The site on this DUF2513 domain-containing protein from Adhaeribacter posed a mixed chemical problem: its strands offered greasy leucine, isoleucine and valine side chains, interspersed with charged groups that are costly to bury without a partner. An 81-residue helical minibinder had to accommodate both. All structures and binding effects here were computed, not measured.

Target: MTVKKLKLNDSNLDQLVDYLIRAGKFDYEKHGADMTILVQDNLLLTDMTAHLNILILKNEAGFILADVISGGGEDGLLDFSGLVDKDYAGITARLLYDYAQLYELVIEPVKAE

Starting binder: MSEERKRRFRRFVQEFAEIVVDGLLEMEPLPGPEDDFDRFVDRISDESVSPEEIVRLYRKLLRRLFPPDDPRSERYRRLRQ

The predicted pose of the binder on its target:
């Protein structure tokens, strides 16, 4: 699994979730008071190809934490091109960078320790 | 397909499902999602289970964990309709 962790200097989780639902193609969603989980499920059974994405959003005091978690590739495996080396976590993270640019927010990677 | 590739696929799907369940438990610490996950793991642990059955069981799990009629989702449902 590839994990990208991002921090946005924002507290408007509802607006971010609205944006992501419109911009992305998520198959499953669950919402709490200060947390949202979005799941994208691209499982193609021919040769056990799979691409799975999960986006976990947490509203903290003064910022939003976004965990972008992706799995797939040769082992499991169709990317949308039918070829390999595609950074699916990066594609989802791009939605967050686009959102930050649109609303003039600071977005930065966070190290997982 | 090789048995090693099948085992890696099973591990991949199980690992992803565990991340989902852990996230749901962080959101609301209820026993249901963990019980559903344990049953899923038991079912796919049989090496005779095909990759197709693993995917079917995985999707059955996710449909139970993410019901489409969740009241907290009402605001966002209008964006897709």
């Amino acid at each position: 699994m590839t994990v990208k962790k991002l921090k946005l200097n924002d507290s408007n989780l509802d607006q971010l979730v609205d944006y992501l639902i419109r911009a992305g193609k998520f198959d499953y969603e669950k919402h709490g008071a200060d947390m949202t989980i979005l799941v994208q499920d691209n499982l193609l059974l021919t040769d056990m190809t799979a691409h799975l994405n999960i986006l976990i959003l947490k509203n903290e005091a003064g910022f939003i934490l976004a965990d972008v978690i992706s799995g797939g590739g040769e082992d499991g495996l169709l990317d949308f091109s039918g070829l390999v080396d595609k950074d699916y976590a990066g594609i989802t993270a791009r939605l967050l960078y686009d959102y930050a640019q649109l609303y003039e927010l600071v977005i930065e990677p966070v190290k997982a320790e | 397909m090789s048995e090693e590739r099948k085992r890696r696929f099973r591990r991949f799907v199980q690992e992803f499902a565990e991340i989902v369940v852990d996230g749901l438990l962080e959101m609301e610490p209820l026993p249901g999602p963990e019980d559903d996950f344990d049953r899923f793991v038991d079912r796919i642990s049989d090496e005779s289970v095909s990759p197709e059955e693993i995917v079917r069981l995985y999707r059955k799990l996710l449909r139970r964990l993410f019901p489409p009629d969740d009241p907290r989702s009402e605001r966002y449902r209008r964006l897709r309709q």

Substituted residues are always the binder's, and the partners they touch are the target's.

The first mutant was Glu26→Gln/Arg75→Glu/Arg80→Tyr. The original residues formed salt bridges with target Lys58, Asp18 and Glu29, respectively. The combination was predicted to be neutral for binding. Gln26 hydrogen-bonded to Lys58, Glu75 lost steady contact, and Tyr80 hydrogen-bonded to Asp18, perhaps offsetting the lost charge pairs.

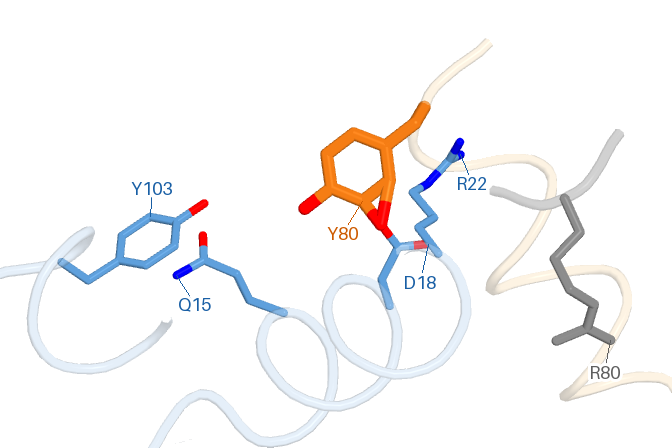
Arg80→Tyr near Asp18 and Arg22, with the old side chain gray, the new one orange and target residues blue. The close-ups each come from a single predicted structure, whose polar contacts are dashed; the text goes by what most predictions agree on, which may be fewer bonds.

In Arg5→Phe/Phe16→Arg/Arg59→Asn, Arg5 had grazed target Leu77, Phe16 had rested on Leu52 and Ile54, and Arg59 had paired with Asp41. These substitutions yielded a much looser predicted binder. The pose shifted: Phe5 found hydrophobic partners, Arg16 reached Asp41, and Asn59 hardly touched it. Placing a charge on a greasy patch may have contributed.

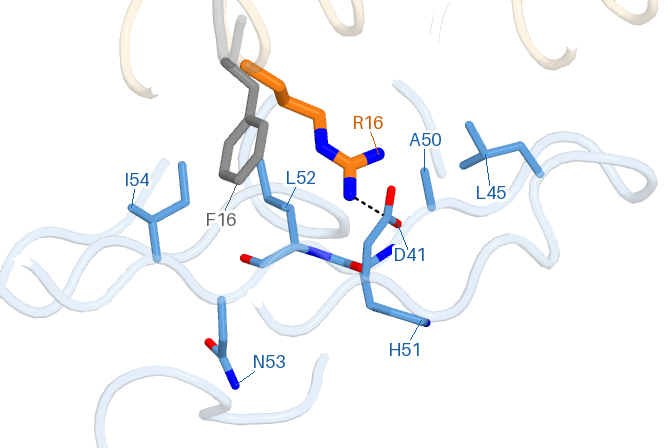
Phe16→Arg near target Asp41, Leu52 and Ile54.

Met1→Thr/Gly23→Ala/Tyr58→Glu altered a contact with target Met48, a glancing approach to Ile37, and packing against Leu43 and Leu52. Predicted affinity was neither gained nor lost. Thr1 disengaged and Glu58 sat near the like-charged Asp41, while Ala23 met Ile37 and Ile56, possibly compensating.

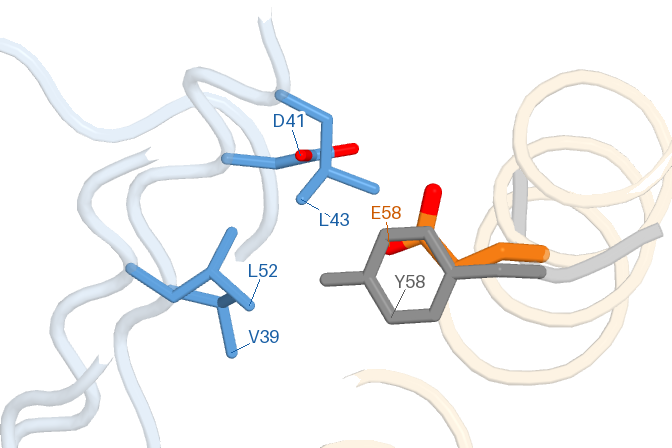
Tyr58→Glu near target Asp41, Leu43 and Leu52.

Before Ile19→Leu/Met27→His/Arg80→Ile, Ile19 touched target Ile54 and Ile69, Met27 lay across Lys30–Gly32 and Met35–Ile37, and Arg80 paired with Glu29. In this mutant, the modelled interaction was greatly weakened. Leu19 moved to target Met1, His27 kept only Met35 of its former partners, and Ile80 lost the salt bridge, suggesting poorer fit in several places.

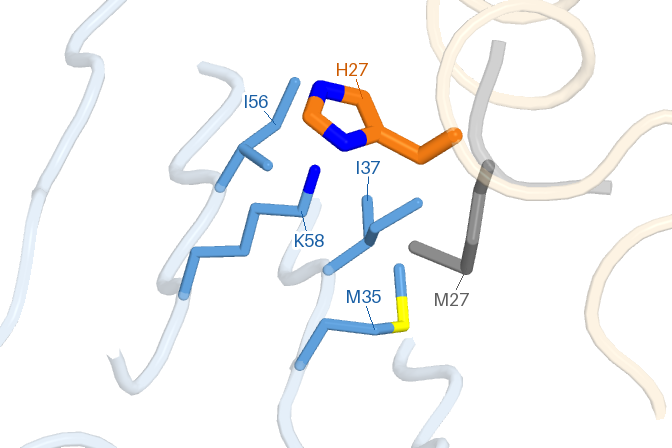
Met27→His near target Met35, Ile56 and Lys58.

Glu26→Ile/Glu52→Tyr/Arg80→His replaced residues contacting target Lys58, Leu45 and Glu29, respectively. The predicted outcome was essentially no change in affinity. The new side chains rested on Met35, Leu45 and Ile21, in that order, so the salt bridges from positions 26 and 80 appeared dispensable.

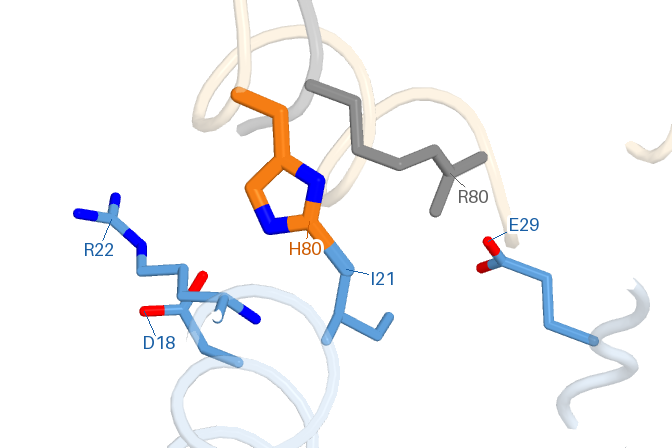
Arg80→His near target Ile21, Arg22 and Glu29.

In Arg8→Ala/Leu62→Phe/Tyr76→Lys, Arg8 had paired with target Asp75, Leu62 had touched Tyr28, and Tyr76 had hydrogen-bonded to Asp14 while covering Val17 and Ile21. This mutant was likely neutral for binding. Ala8 lost its salt bridge, but Phe62 retained Tyr28, and Lys76 kept much of the packing while pairing with Asp18, a plausible trade.

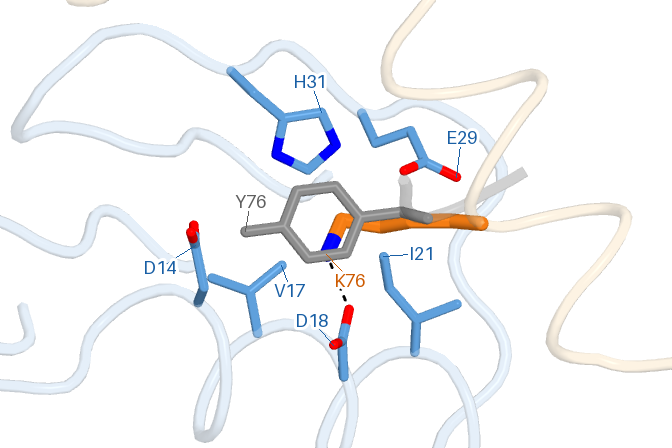
Tyr76→Lys near target Asp14, Asp18 and Ile21.

Met27→Asp/Arg59→Ile/Phe66→Val changed Met27's broad contact, Arg59's bridge to target Asp41, and Phe66's packing over Tyr28–Lys30, Ile37 and Val39. It yielded a far looser predicted binder. No reliable pose emerged, so the cause remained uncertain, although two large hydrophobic side chains had shrunk together.

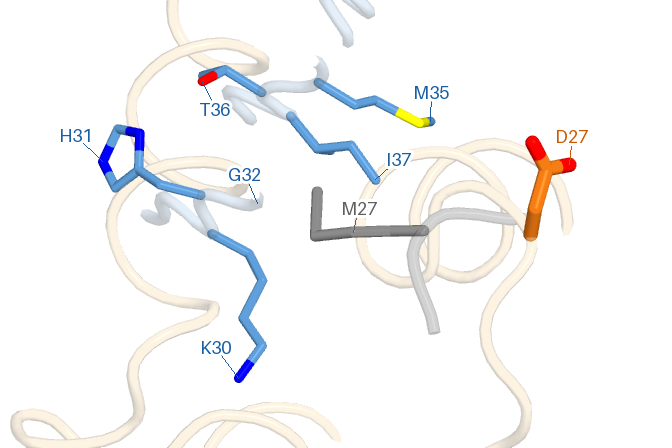
Met27→Asp, overlaid on the earlier pose near target Lys30, Met35 and Ile37.

Met27→Trp/Glu52→Tyr revisited the methionine spanning target Lys30–Gly32 and Met35–Ile37, and the glutamate against Leu45. As a result, predicted affinity was lost. Trp27 touched only Gly32 and Met35, and Tyr52 had no steady partner. Since Tyr52 had been tolerated earlier, the rigid indole was the likelier cause, apparently fitting less well than flexible methionine.

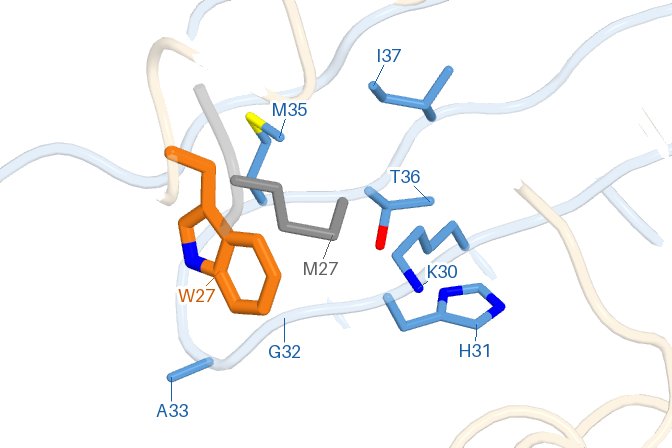
Met27→Trp near target Gly32, Met35 and Ile37.

Before Phe12→Tyr/Arg59→Leu, Phe12 lay against target Met1, Leu52, Gly71 and Gly72, and Arg59 bonded to Asp41 and the Leu43 backbone. The modelled interaction was preserved. Tyr12 kept Met1 and Gly71 and added Leu77, while Leu59 merely leaned on Asp41, suggesting that Arg59's polar bonds were not essential.

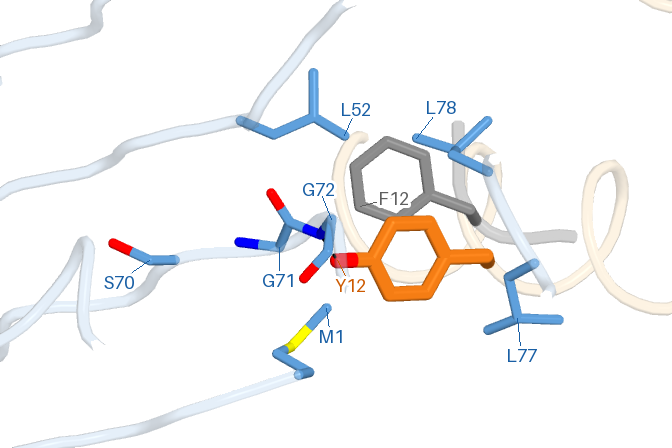
Phe12→Tyr near target Met1, Gly71 and Leu77.

Gly23→Ala/Tyr76→Arg replaced a glycine that skimmed target Met35 and Ile37 and a tyrosine spread over Asp14, Val17, Asp18, Ile21 and His31. The predicted outcome was a gain of affinity, making this the best design so far. Ala23 packed against Ile37 and Ile56, plausibly filling a gap, whereas Arg76 only brushed His31. Ala23 had also appeared in a neutral mutant, so neither substitution could be credited alone.

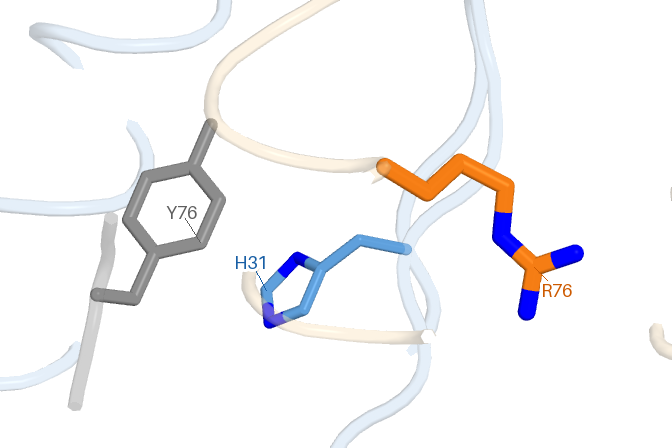
Tyr76→Arg near target His31.

On that background came Arg8→His/Ala23→Pro/Leu62→Met. Arg8 had scarcely reached target Asp75, Ala23 had touched Ile37 and Ile56, and Leu62 had met Tyr28. The combination was likely beneficial for binding and became the best design so far. His8 had no steady contact, but Pro23 added Met35 and Met62 added Val39, so fuller hydrophobic packing may explain the gain.

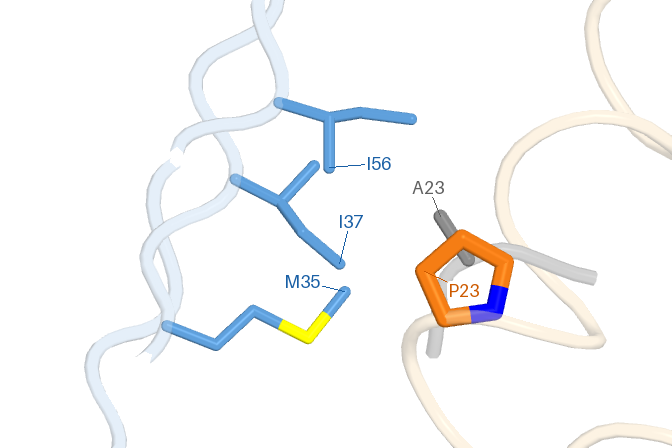
Ala23→Pro near target Met35, Ile37 and Ile56.

In Pro23→Asp/Val55→Thr/Arg80→Tyr, Pro23 had covered target Met35, Ile37 and Ile56, Val55 had touched Leu43 and Leu45, and Arg80 had paired with Glu29. This yielded a much looser predicted binder than the best design so far. Asp23 kept only Ile56, Thr55 only Leu45, and Tyr80 nothing steady. Polar groups probably suited these greasy surfaces poorly.

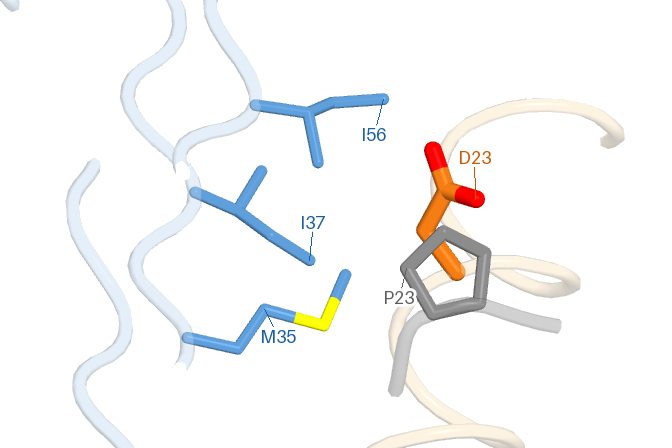
Pro23→Asp near target Met35, Ile37 and Ile56.

Glu52→Ser/Arg59→Trp altered the contact with target Leu45 and the bonds to Asp41 and Leu43. Predicted affinity fell sharply. Ser52 moved to Asp47, and Trp59 spread across Tyr28, Val39, Asp41, Leu43 and Leu52, but the pose shifted. Because leucine had been tolerated at 59, bulk seemed a likelier problem than lost charge.

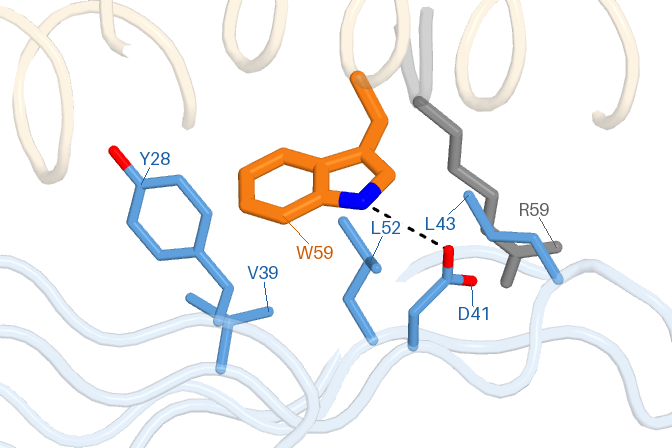
Arg59→Trp near target Tyr28, Asp41 and Leu43.

Before Glu28→Asp/Phe66→Trp, Glu28 paired with target Lys30, and Phe66 covered Tyr28–Lys30 and Ile37. The modelled interaction was greatly weakened. The shorter Asp28 hardly reached Lys30, while Trp66 added Val39 and a hydrogen bond to the Glu29 backbone. Binder Phe9, Phe12 and Phe16 each lost contacts, hinting that the larger ring disturbed the fit elsewhere.

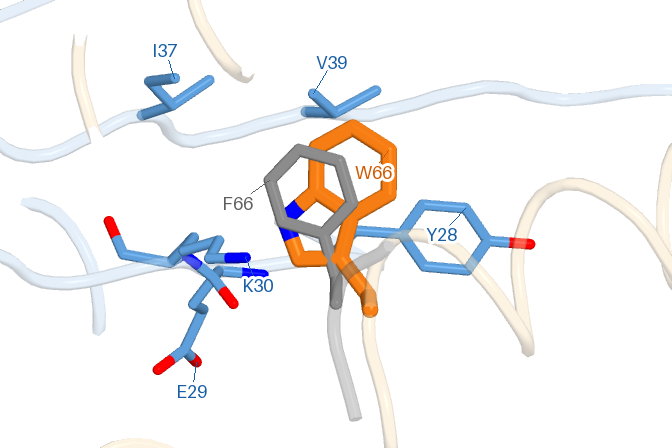
Phe66→Trp near target Tyr28, Glu29 and Val39.

In Tyr58→Val/Arg72→Ser, Tyr58 had rested on target Leu43 and Leu52, and Arg72 had bonded to Asp14 and the Gly32 backbone. The predicted outcome was a large loss of affinity. Val58 retained only Leu43, and Ser72 just grazed His31. Both were probably too short to do their predecessors' work.

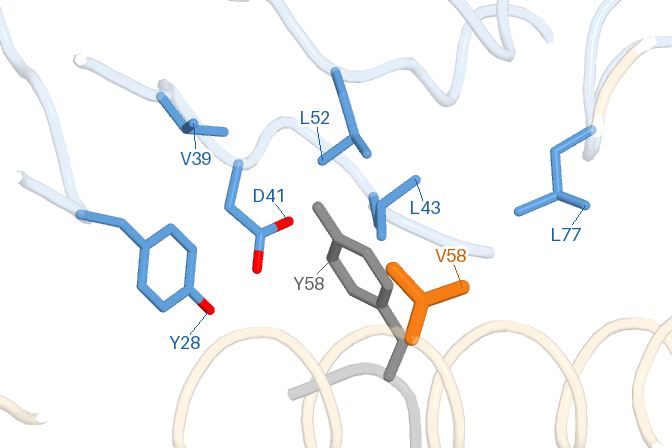
Tyr58→Val near target Leu43 and Leu52.

Tyr58→Leu/Leu65→Glu/Arg80→Leu changed the same tyrosine, a leucine skimming target Lys30, and the arginine paired with Glu29. It was likely very detrimental to binding. No dependable pose was found, leaving the cause unexplained, especially as positions 58 and 80 had each tolerated other substitutions.

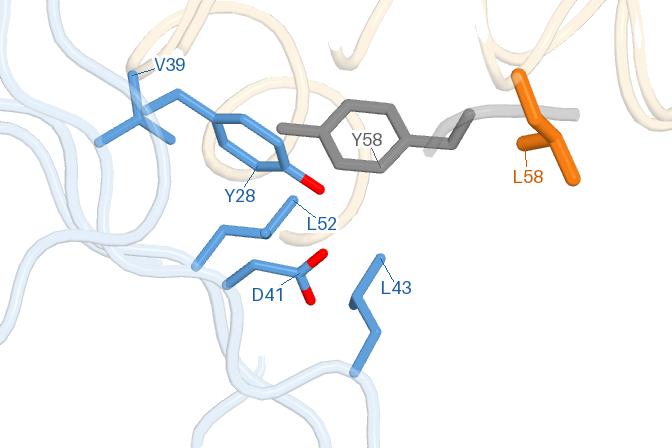
Tyr58→Leu, overlaid on the earlier pose near target Leu43 and Leu52.

In Phe16→Met/Arg72→Leu/Arg76→Leu, Phe16 had touched target Met1, Leu52, Ile54 and Ile69–Gly71. Both arginines had paired with Asp14, and Arg76, in this background, also with Asp18. The mutant yielded a predicted binder equivalent to the best design so far. Met16 kept all of phenylalanine's partners and both leucines rested on His31, suggesting that packing could stand in for these salt bridges.

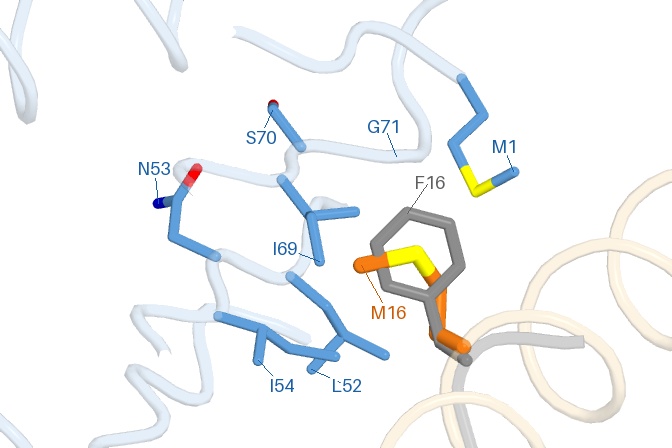
Phe16→Met near target Leu52, Ile54 and Ile69.

Arg5→Gln/Ser73→Pro replaced residues lying against target Leu77 and Glu29, respectively. Much predicted affinity was lost. Gln5 made only faint contacts, and Pro73 moved to His31–Ala33. Proline, lacking a backbone NH, may have distorted the binder's fourth helix.

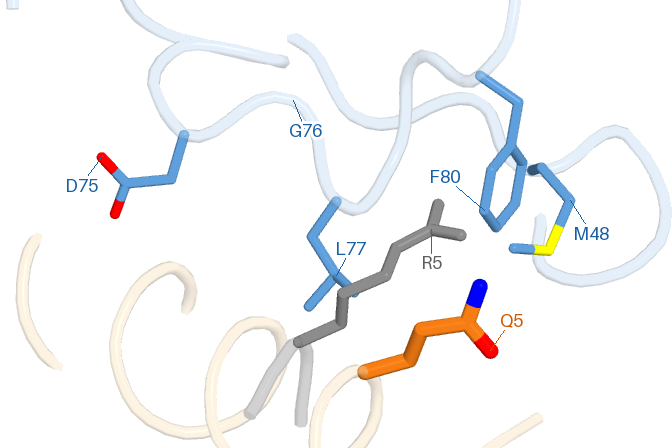
Arg5→Gln near target Met48, Leu77 and Phe80.

The best design overall carried Arg8→His/Gly23→Pro/Leu62→Met/Tyr76→Arg and was predicted to bind better than the start, with a confidently modelled interface.

Final binder: MSEERKRHFRRFVQEFAEIVVDPLLEMEPLPGPEDDFDRFVDRISDESVSPEEIVRLYRKLMRRLFPPDDPRSERRRRLRQ

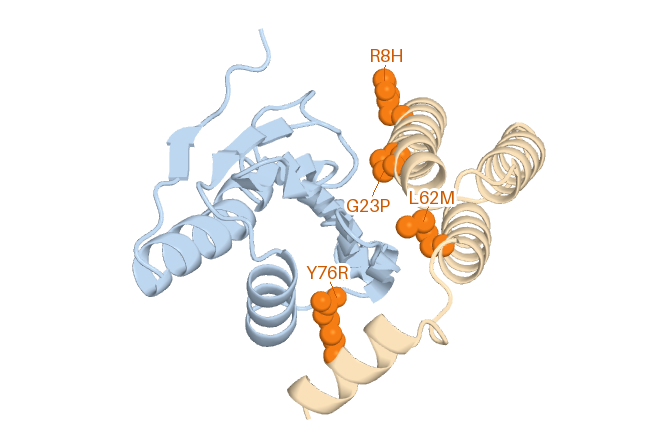
The final complex, with the target pale blue, the binder pale orange and side chains differing from the start as orange spheres.

The predictions favored well-fitted hydrophobic cover of the target's strands, though no substitution was tested alone. On the binder, that meant an aromatic ring at 12, phenylalanine or methionine at 16, and isoleucine at 19, together covering target Leu52, Ile54 and Ile69–Gly71. Compact, nonpolar Pro23 and flexible Met27 suited the surface around target Met35 and Ile37. Binder Val55 and Tyr58 covered target Leu43, while Met62 and Phe66 covered Tyr28.

Salt bridges from binder positions 26, 59, 72, 76 and 80 complemented the target's charges, but each was replaceable in some combination. The predictions argued against charge at 16, 23 or 27, tryptophan at 27, 59 or 66, valine or leucine at 58, and proline at 73. Extra contacts at one position did not help when the fit suffered elsewhere.